The target was an N-acetyltransferase from Bacteroidaceae, with the sequence: MNPKVLKSNNNYPFKNFSGTVWYVAMGDGDISGFMPLKRNNTGFHIDNYYISDDDPSVIDSLLDSLTEAMNNGKFSLTALVHKRHVRDFRRNHFNTTIELSEYDMMQYAPVGYE

The starting binder was an antibody Fv, with the sequence: VH: QVQLQESGPGLVKPSETLSLTCTVSGFSVSKYDWHWVRQAPGKGLEWLGVILRNGITYYNTPFTSRLTISVDTSKNQFSLKLSSVTAADTAVYYCARLSAGALAHWGQGTLVTVSS VL: EIVLTQSPDFQSVTPKEKVTITCRASQSIDGVLHWYQQKPDQSPKLLIKHAKTLQSGIPSRFSGSGSGTDFTLTINSLEAEDAATYYCQQWDTYPWTFGQGTKLEIK

Modelled complex:
Amino acid sequence: MNPKVLKSNNNYPFKNFSGTVWYVAMGDGDISGFMPLKRNNTGFHIDNYYISDDDPSVIDSLLDSLTEAMNNGKFSLTALVHKRHVRDFRRNHFNTTIELSEYDMMQYAPVGYE
Amino acid sequence: QVQLQESGPGLVKPSETLSLTCTVSGFSVSKYDWHWVRQAPGKGLEWLGVILRNGITYYNTPFTSRLTISVDTSKNQFSLKLSSVTAADTAVYYCARLSAGALAHWGQGTLVTVSS
Amino acid sequence: EIVLTQSPDFQSVTPKEKVTITCRASQSIDGVLHWYQQKPDQSPKLLIKHAKTLQSGIPSRFSGSGSGTDFTLTINSLEAEDAATYYCQQWDTYPWTFGQGTKLEIK
């Protein structure tokens, strides 16, 4: 089942003023993946993401954009990650904080200054 | 317009330490992951290691005891030190930046010769 | 450590012909494999990411395929400027590794 995807943010600059923000990956004019970000007190979190065909190039593209944004704004990012994608998130510098039966809770923290 | 430029001595004596610096323009060195790759004359590419933006390093297995990669944020540079060099360490050394899992940005390379 | 084995090591080819270069991984890396082109006295240039994704500015005669352990770079109609050495590279697991390279020359 294809999840419904909001295209308005994909065609315009990122806006972080109101509610959920979506990072969307496009392939050949079609959506290949998305990660909705929910704001919390210290940063952002992801649940209910979608990656067409579990394509690692889509995961890497989305996470590269997300982690760059987190570094620029110095926000933490947590994610509820399906076990089959844990290796892909870890390769993008997320670390498991809680192991669950079907998911890992994982975290990306921007680098602080020493 | 990202620029990476390797610099350091072109000649190093055996048993001494090879020291190279990569100067980064257009990006903050503290916000990305930085790699060193080398190529012996007439040979293939050999990955040496990476320093991640969080300061963690990974080194290729043959170099774990001899290689150090570090960052100097005040100069916007990252560096390579390879101790106890031999003629087998003669190579062109490249610095490179990771983007979405691939090395899309490379320096032009600098030849280091290890010779008496 | 994941070993990447390319084939052939060297090939002399005629312009306009189709060229196929293979890369075999010693264990599954899914699709986390990249292809680079290196011309003499130049830095490597990224051609293809994640086995199949052609990079911007790279001619459409280049294509990549494969997943798991067996990967292929194809040049559909070779041009003289394609004379270079080609490397595959995996980044699935540290340490990162390159294949040994495939040198293409024009007849």

The site was largely helical. One stretch presented Pro56 and the acidic Asp60, Asp64 and Glu68, followed by Asn71 and Asn72. Another carried the basic Arg87 and Arg91, while His93 and Val111 lay in loops. Binder residues are marked VH or VL, unmarked residues belong to the target, and numbering is sequential along each chain rather than by an antibody scheme. All structures and binding effects reported here were computed, and none was measured.

In round 1, VL V32D in CDR-L1 and VL H50A in CDR-L2 together decreased binding, according to the structural model. In the parent, VL Val32 rested against Pro56 and Arg91, while VL His50 lay over Pro56 and Ser57 and hydrogen-bonded to Asp60. The variant could not be placed reliably. Lost packing or a new carboxylate near an acidic helix may have been responsible, and the parent was kept.

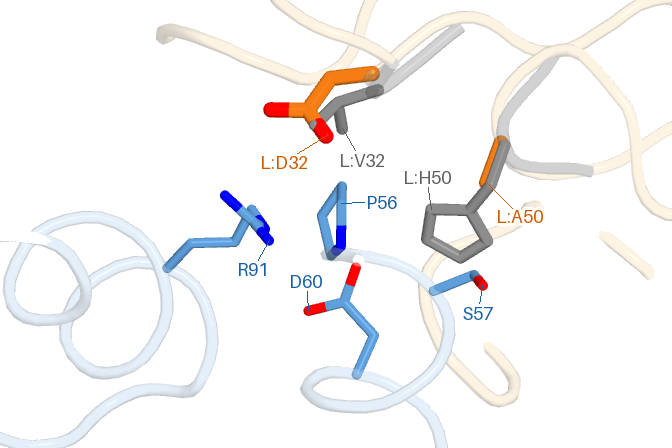
VL V32D and VL H50A laid onto the parent's pose beside Pro56, Ser57, Asp60 and Arg91, with old side chains gray, new ones orange and target residues blue. Dashes in these pictures mark polar contacts in a single prediction; the text counts only contacts that most of the models share.

In round 2, the predicted effect of VL T93S in CDR-L3 was neutral. The threonine had only grazed Arg87 and the serine made no stable contact, so the methyl group appeared to contribute little. The mutation was not retained.

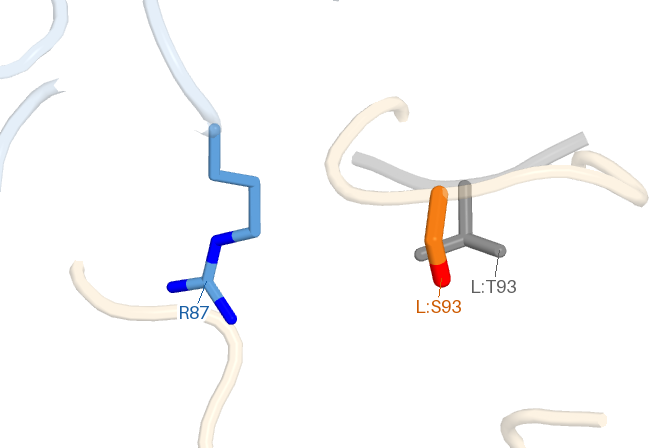
VL T93S beside target Arg87.

The round 3 variant, with VH D33Y in CDR-H1 and VH L52N in CDR-H2, showed poorer predicted binding and was set aside. Both original residues packed against His93, and the aspartate also hydrogen-bonded to it. No dependable pose emerged, but a bulky phenol would plausibly fit badly where a short carboxylate had met the imidazole.

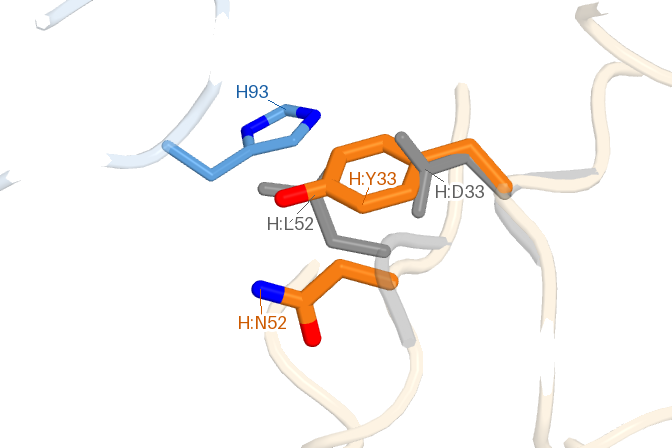
VH D33Y and VH L52N superimposed on the parent's pose at target His93.

Round 4 paired VH Y32P in CDR-H1 with VL T93V, which decreased modelled binding, so neither was kept. VH Tyr32 had hydrogen-bonded to Glu68, whereas proline has no donor and constrains the backbone. Given the marginal role of VL Thr93, proline was the likelier cause, although the variant's pose was uncertain.

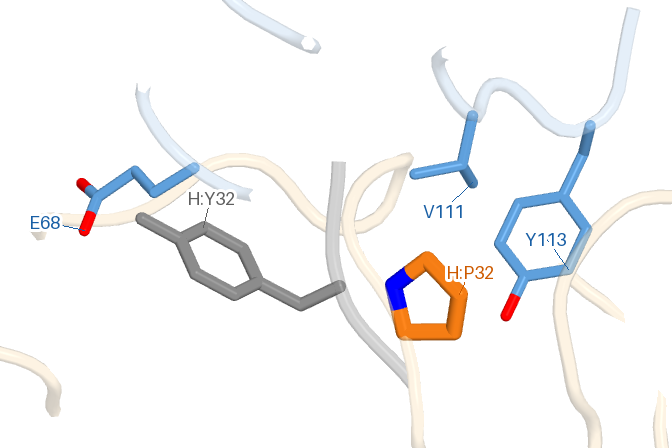
VH Y32P with target Glu68, Val111 and Tyr113.

In round 5, the computed effect of VH K31N in CDR-H1 together with VL V32Y was positive, and the variant became the parent. VH Lys31 had hydrogen-bonded to Asn72, whereas the asparagine lay against Asn71. VL Tyr32 packed against Arg87 and Arg91 and hydrogen-bonded to Asp88, offering an aromatic face and a hydroxyl that valine lacked. The Fv also shifted, gaining hydrogen bonds from VH Arg53 to His93 and from VL Thr53 to Ser57, so neither mutation could be credited alone.

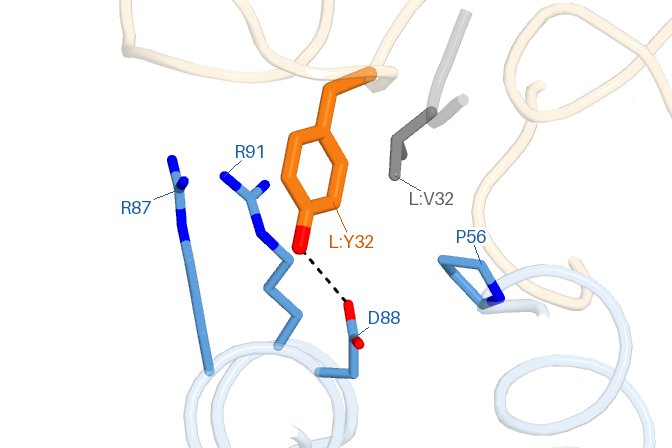
VL V32Y among target Pro56, Arg87, Asp88 and Arg91.

The VH Y32R variant of round 6 showed better predicted binding and was carried forward. The tyrosine's hydrogen bond to Glu68 became a salt bridge, suggesting that a long cationic side chain better complemented this acidic helix. Neighbouring VH Asn31 also gained packing against Pro110 and a hydrogen bond to the Val111 backbone.

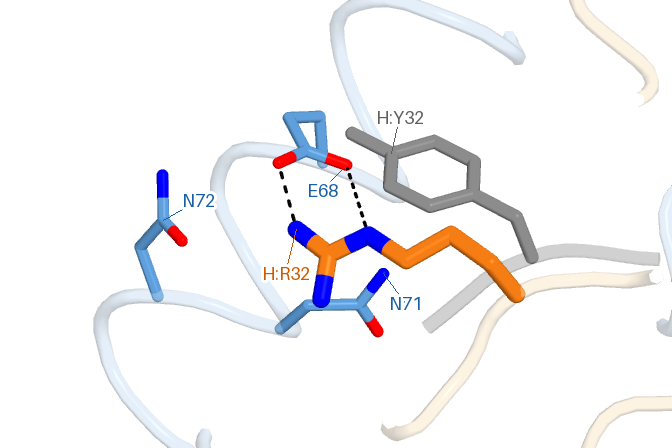
VH Y32R with target Glu68, Asn71 and Asn72.

In round 7, VH R53V in CDR-H2 and VL D92Y in CDR-L3 greatly decreased binding in the model and were discarded. VH Arg53 had packed against and hydrogen-bonded to His93 and Tyr108, while VL Asp92 formed salt bridges with Arg87 and Arg91. Valine lacks the reach and polarity of the former, and tyrosine the charge of the latter. Either loss could have mattered, and the variant found no convincing pose.

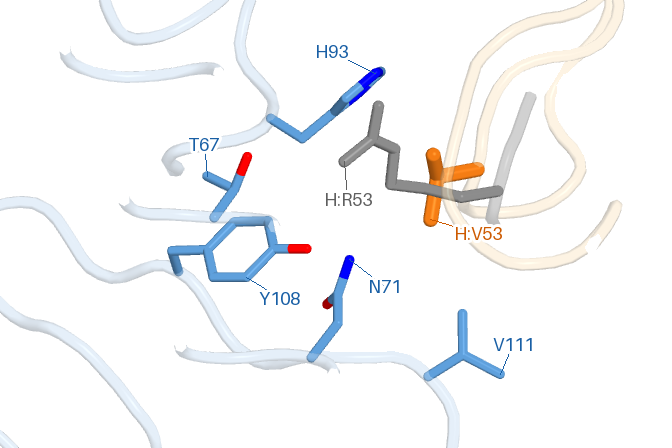
VH R53V with target Thr67, Asn71, His93, Tyr108 and Val111.

In round 8, the predicted effect of VH R32G with VH S99P in CDR-H3 was strongly negative. The salt bridge to Glu68 and the serine's hydrogen bond to Asp64 disappeared, and neither replacement engaged the target consistently. The Fv moved and formed other hydrogen bonds, which apparently could not replace its hold on these acidic residues. The parent was unchanged.

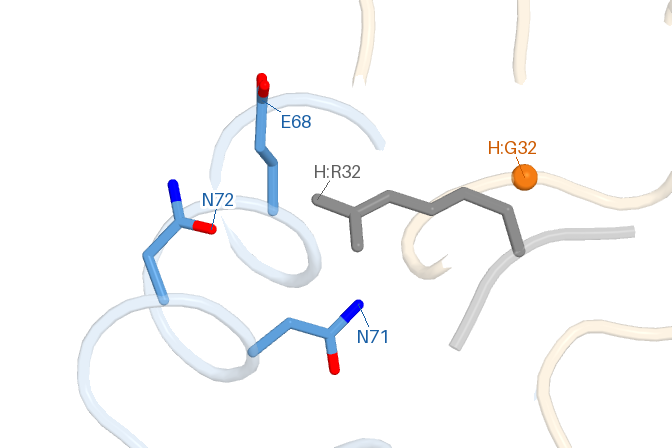
VH R32G with target Glu68, Asn71 and Asn72.

The round 9 variant, VL W91F in CDR-L3, showed better computed binding and became the parent. Tryptophan had packed against Arg91 and bonded to it through the backbone, whereas phenylalanine only brushed Asp60 and Arg91. VL Tyr32 picked up packing against Arg87, also seen in round 5, but VL Asp92 lost its bonds to Arg91. These contacts did not readily explain the gain.

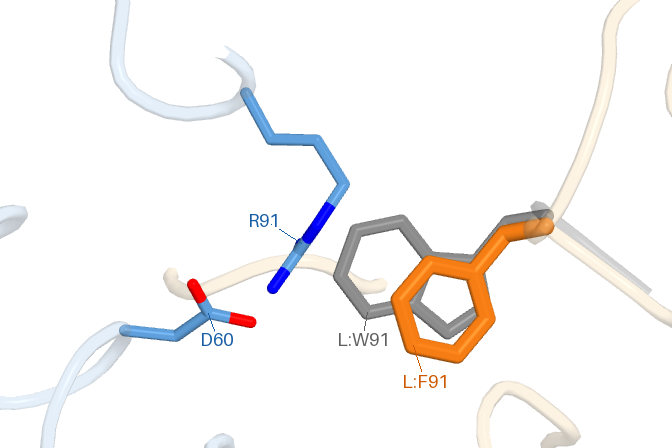
VL W91F beside target Asp60 and Arg91.

According to the structural model, VL F91I in round 10 left binding essentially unaffected, and phenylalanine stayed. In place of the ring's glancing contacts, the isoleucine made a backbone hydrogen bond to Arg91, as did VL Asp92. Aromaticity thus seemed unnecessary here.

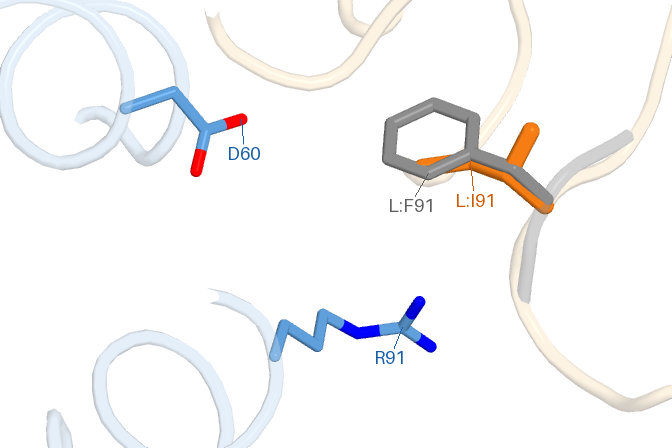
VL F91I beside target Asp60 and Arg91.

In round 11, the predicted effect of VH L52N with VL Y32A was neutral, and neither was adopted. Asparagine packed against His93 as leucine had, which pointed to VH D33Y as the more probable problem in round 3. Alanine gave up the tyrosine's packing and its bond to Asp88, keeping only a faint contact with Arg91. The pose shifted, and new contacts from VH Ser30 and VH Asn31 may have compensated. The tyrosine was dispensable, at least in this pairing.

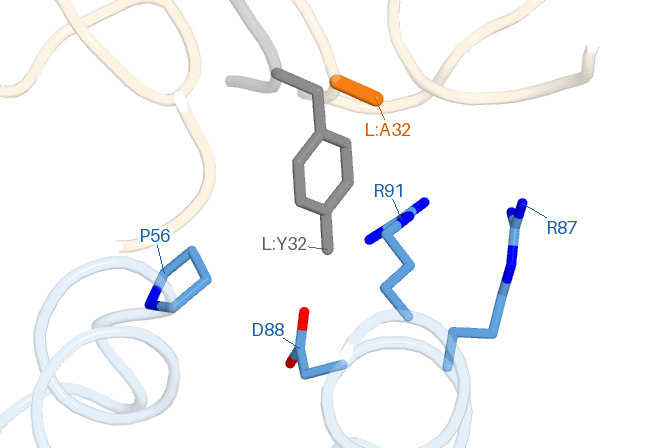
VL Y32A among target Pro56, Arg87, Asp88 and Arg91.

The VH N31S variant of round 12 showed poorer predicted binding and was dropped. Serine preserved the backbone hydrogen bond to Asn71 but lost the packing against Asn71, Pro110 and Val111 and the bond to the Val111 backbone. It was probably too short to span the gap between helix and loop.

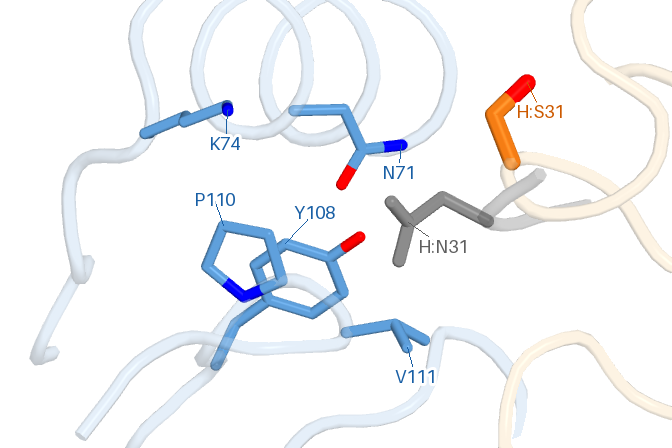
VH N31S with target Asn71, Lys74, Tyr108, Pro110 and Val111.

In round 13, VH N31Y and VH D33S sharply decreased modelled binding and were not kept. Tyrosine retained the asparagine's packing but not its hydrogen bonds, while serine still bonded to His93 but no longer packed against it. VH Arg32 also lost its salt bridge to Glu68, and VH Leu52 and VH Arg53 lost contacts with His93, suggesting a disturbance that spread beyond the mutated positions.

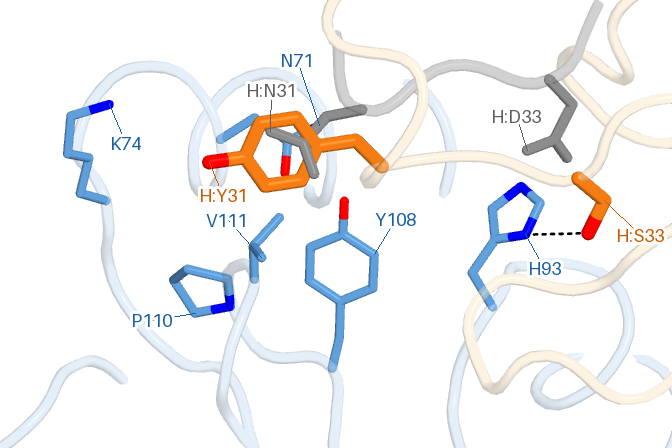
VH N31Y and VH D33S with target Asn71, His93, Pro110 and Val111.

In round 14, the computed effect of VH S99L with VL Y32T was negative, and the parent stood. Leucine could not reproduce the serine's hydrogen bond to Asp64, and threonine held none of the tyrosine's contacts. Because alanine had been tolerated at VL 32 in round 11, the leucine was the stronger suspect, though it was never tested alone.

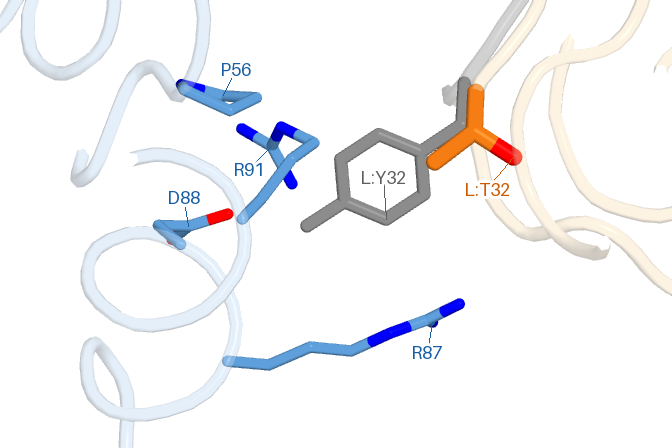
VL Y32T among target Pro56, Arg87, Asp88 and Arg91.

The round 15 variant, VH G101R in CDR-H3, showed about the same predicted binding and was not taken forward. Glycine had scarcely reached Asp60, whereas arginine packed against Asp60, Arg91 and Asn92. Its positive charge sat close to that of Arg91, and repulsion may have cancelled the benefit of the added contact.

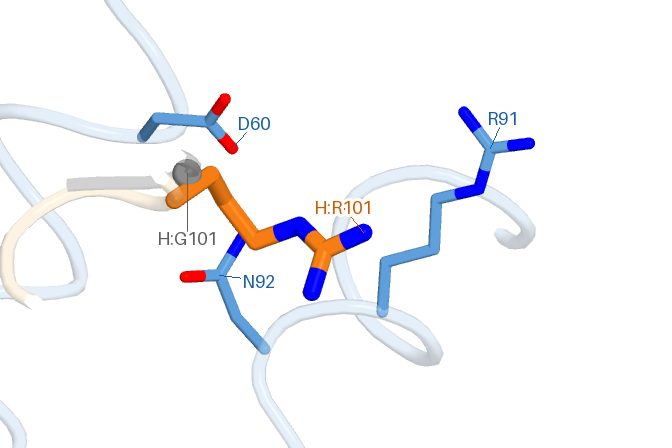
VH G101R with target Asp60, Arg91 and Asn92.

In round 16, VH D33A greatly decreased binding, according to the structural model, and was rejected. Alanine removed the carboxylate from a residue that had hydrogen-bonded to and packed against His93, and no reliable pose remained. As a lone mutation, it gave direct support to the importance of this aspartate, which rounds 3 and 13 had only suggested.

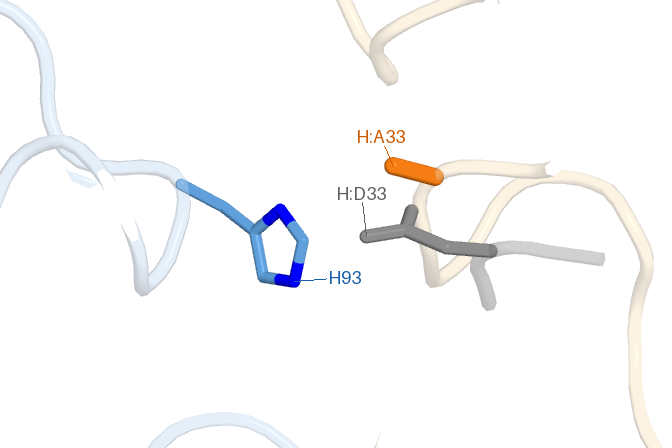
VH D33A beside target His93.

The best design overall was the round 9 variant, which carried VH K31N, VH Y32R, VL V32Y and VL W91F. It had a confidently modelled interface and was predicted to bind far better than the starting Fv. Its sequence was: VH: QVQLQESGPGLVKPSETLSLTCTVSGFSVSNRDWHWVRQAPGKGLEWLGVILRNGITYYNTPFTSRLTISVDTSKNQFSLKLSSVTAADTAVYYCARLSAGALAHWGQGTLVTVSS VL: EIVLTQSPDFQSVTPKEKVTITCRASQSIDGYLHWYQQKPDQSPKLLIKHAKTLQSGIPSRFSGSGSGTDFTLTINSLEAEDAATYYCQQFDTYPWTFGQGTKLEIK

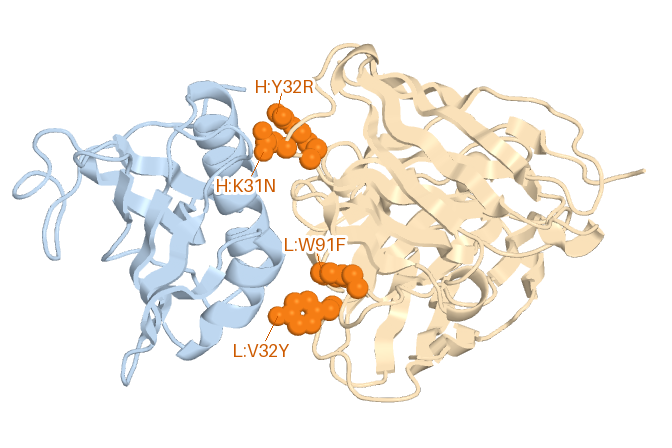
The final complex, with the target pale blue, the binder pale orange and side chains that differ from the start as orange spheres.

Taken together, the predictions favored a binder anchored through CDR-H1: an asparagine at VH 31 bridging Asn71 and the loop at Pro110 and Val111, an arginine at VH 32 pairing with Glu68, and an aspartate at VH 33 meeting His93. On the weaker evidence of paired mutations, they favored a small hydrogen-bond donor at VH 99 facing Asp64, an arginine at VH 53 reaching His93 and Tyr108, a histidine at VL 50 against Asp60, and an acidic residue at VL 92 opposite Arg87. At VL 91 they preferred a hydrophobic residue smaller than tryptophan. Tyrosine suited VL 32 without being essential, and VH 52 accommodated leucine or asparagine. Placing a positive charge near Arg91 brought no net gain. The predictions disfavored shortening the CDR-H1 anchors, as well as variants that put proline at VH 32 or VH 99 or exchanged the target's polar partners for nonpolar or bulky side chains.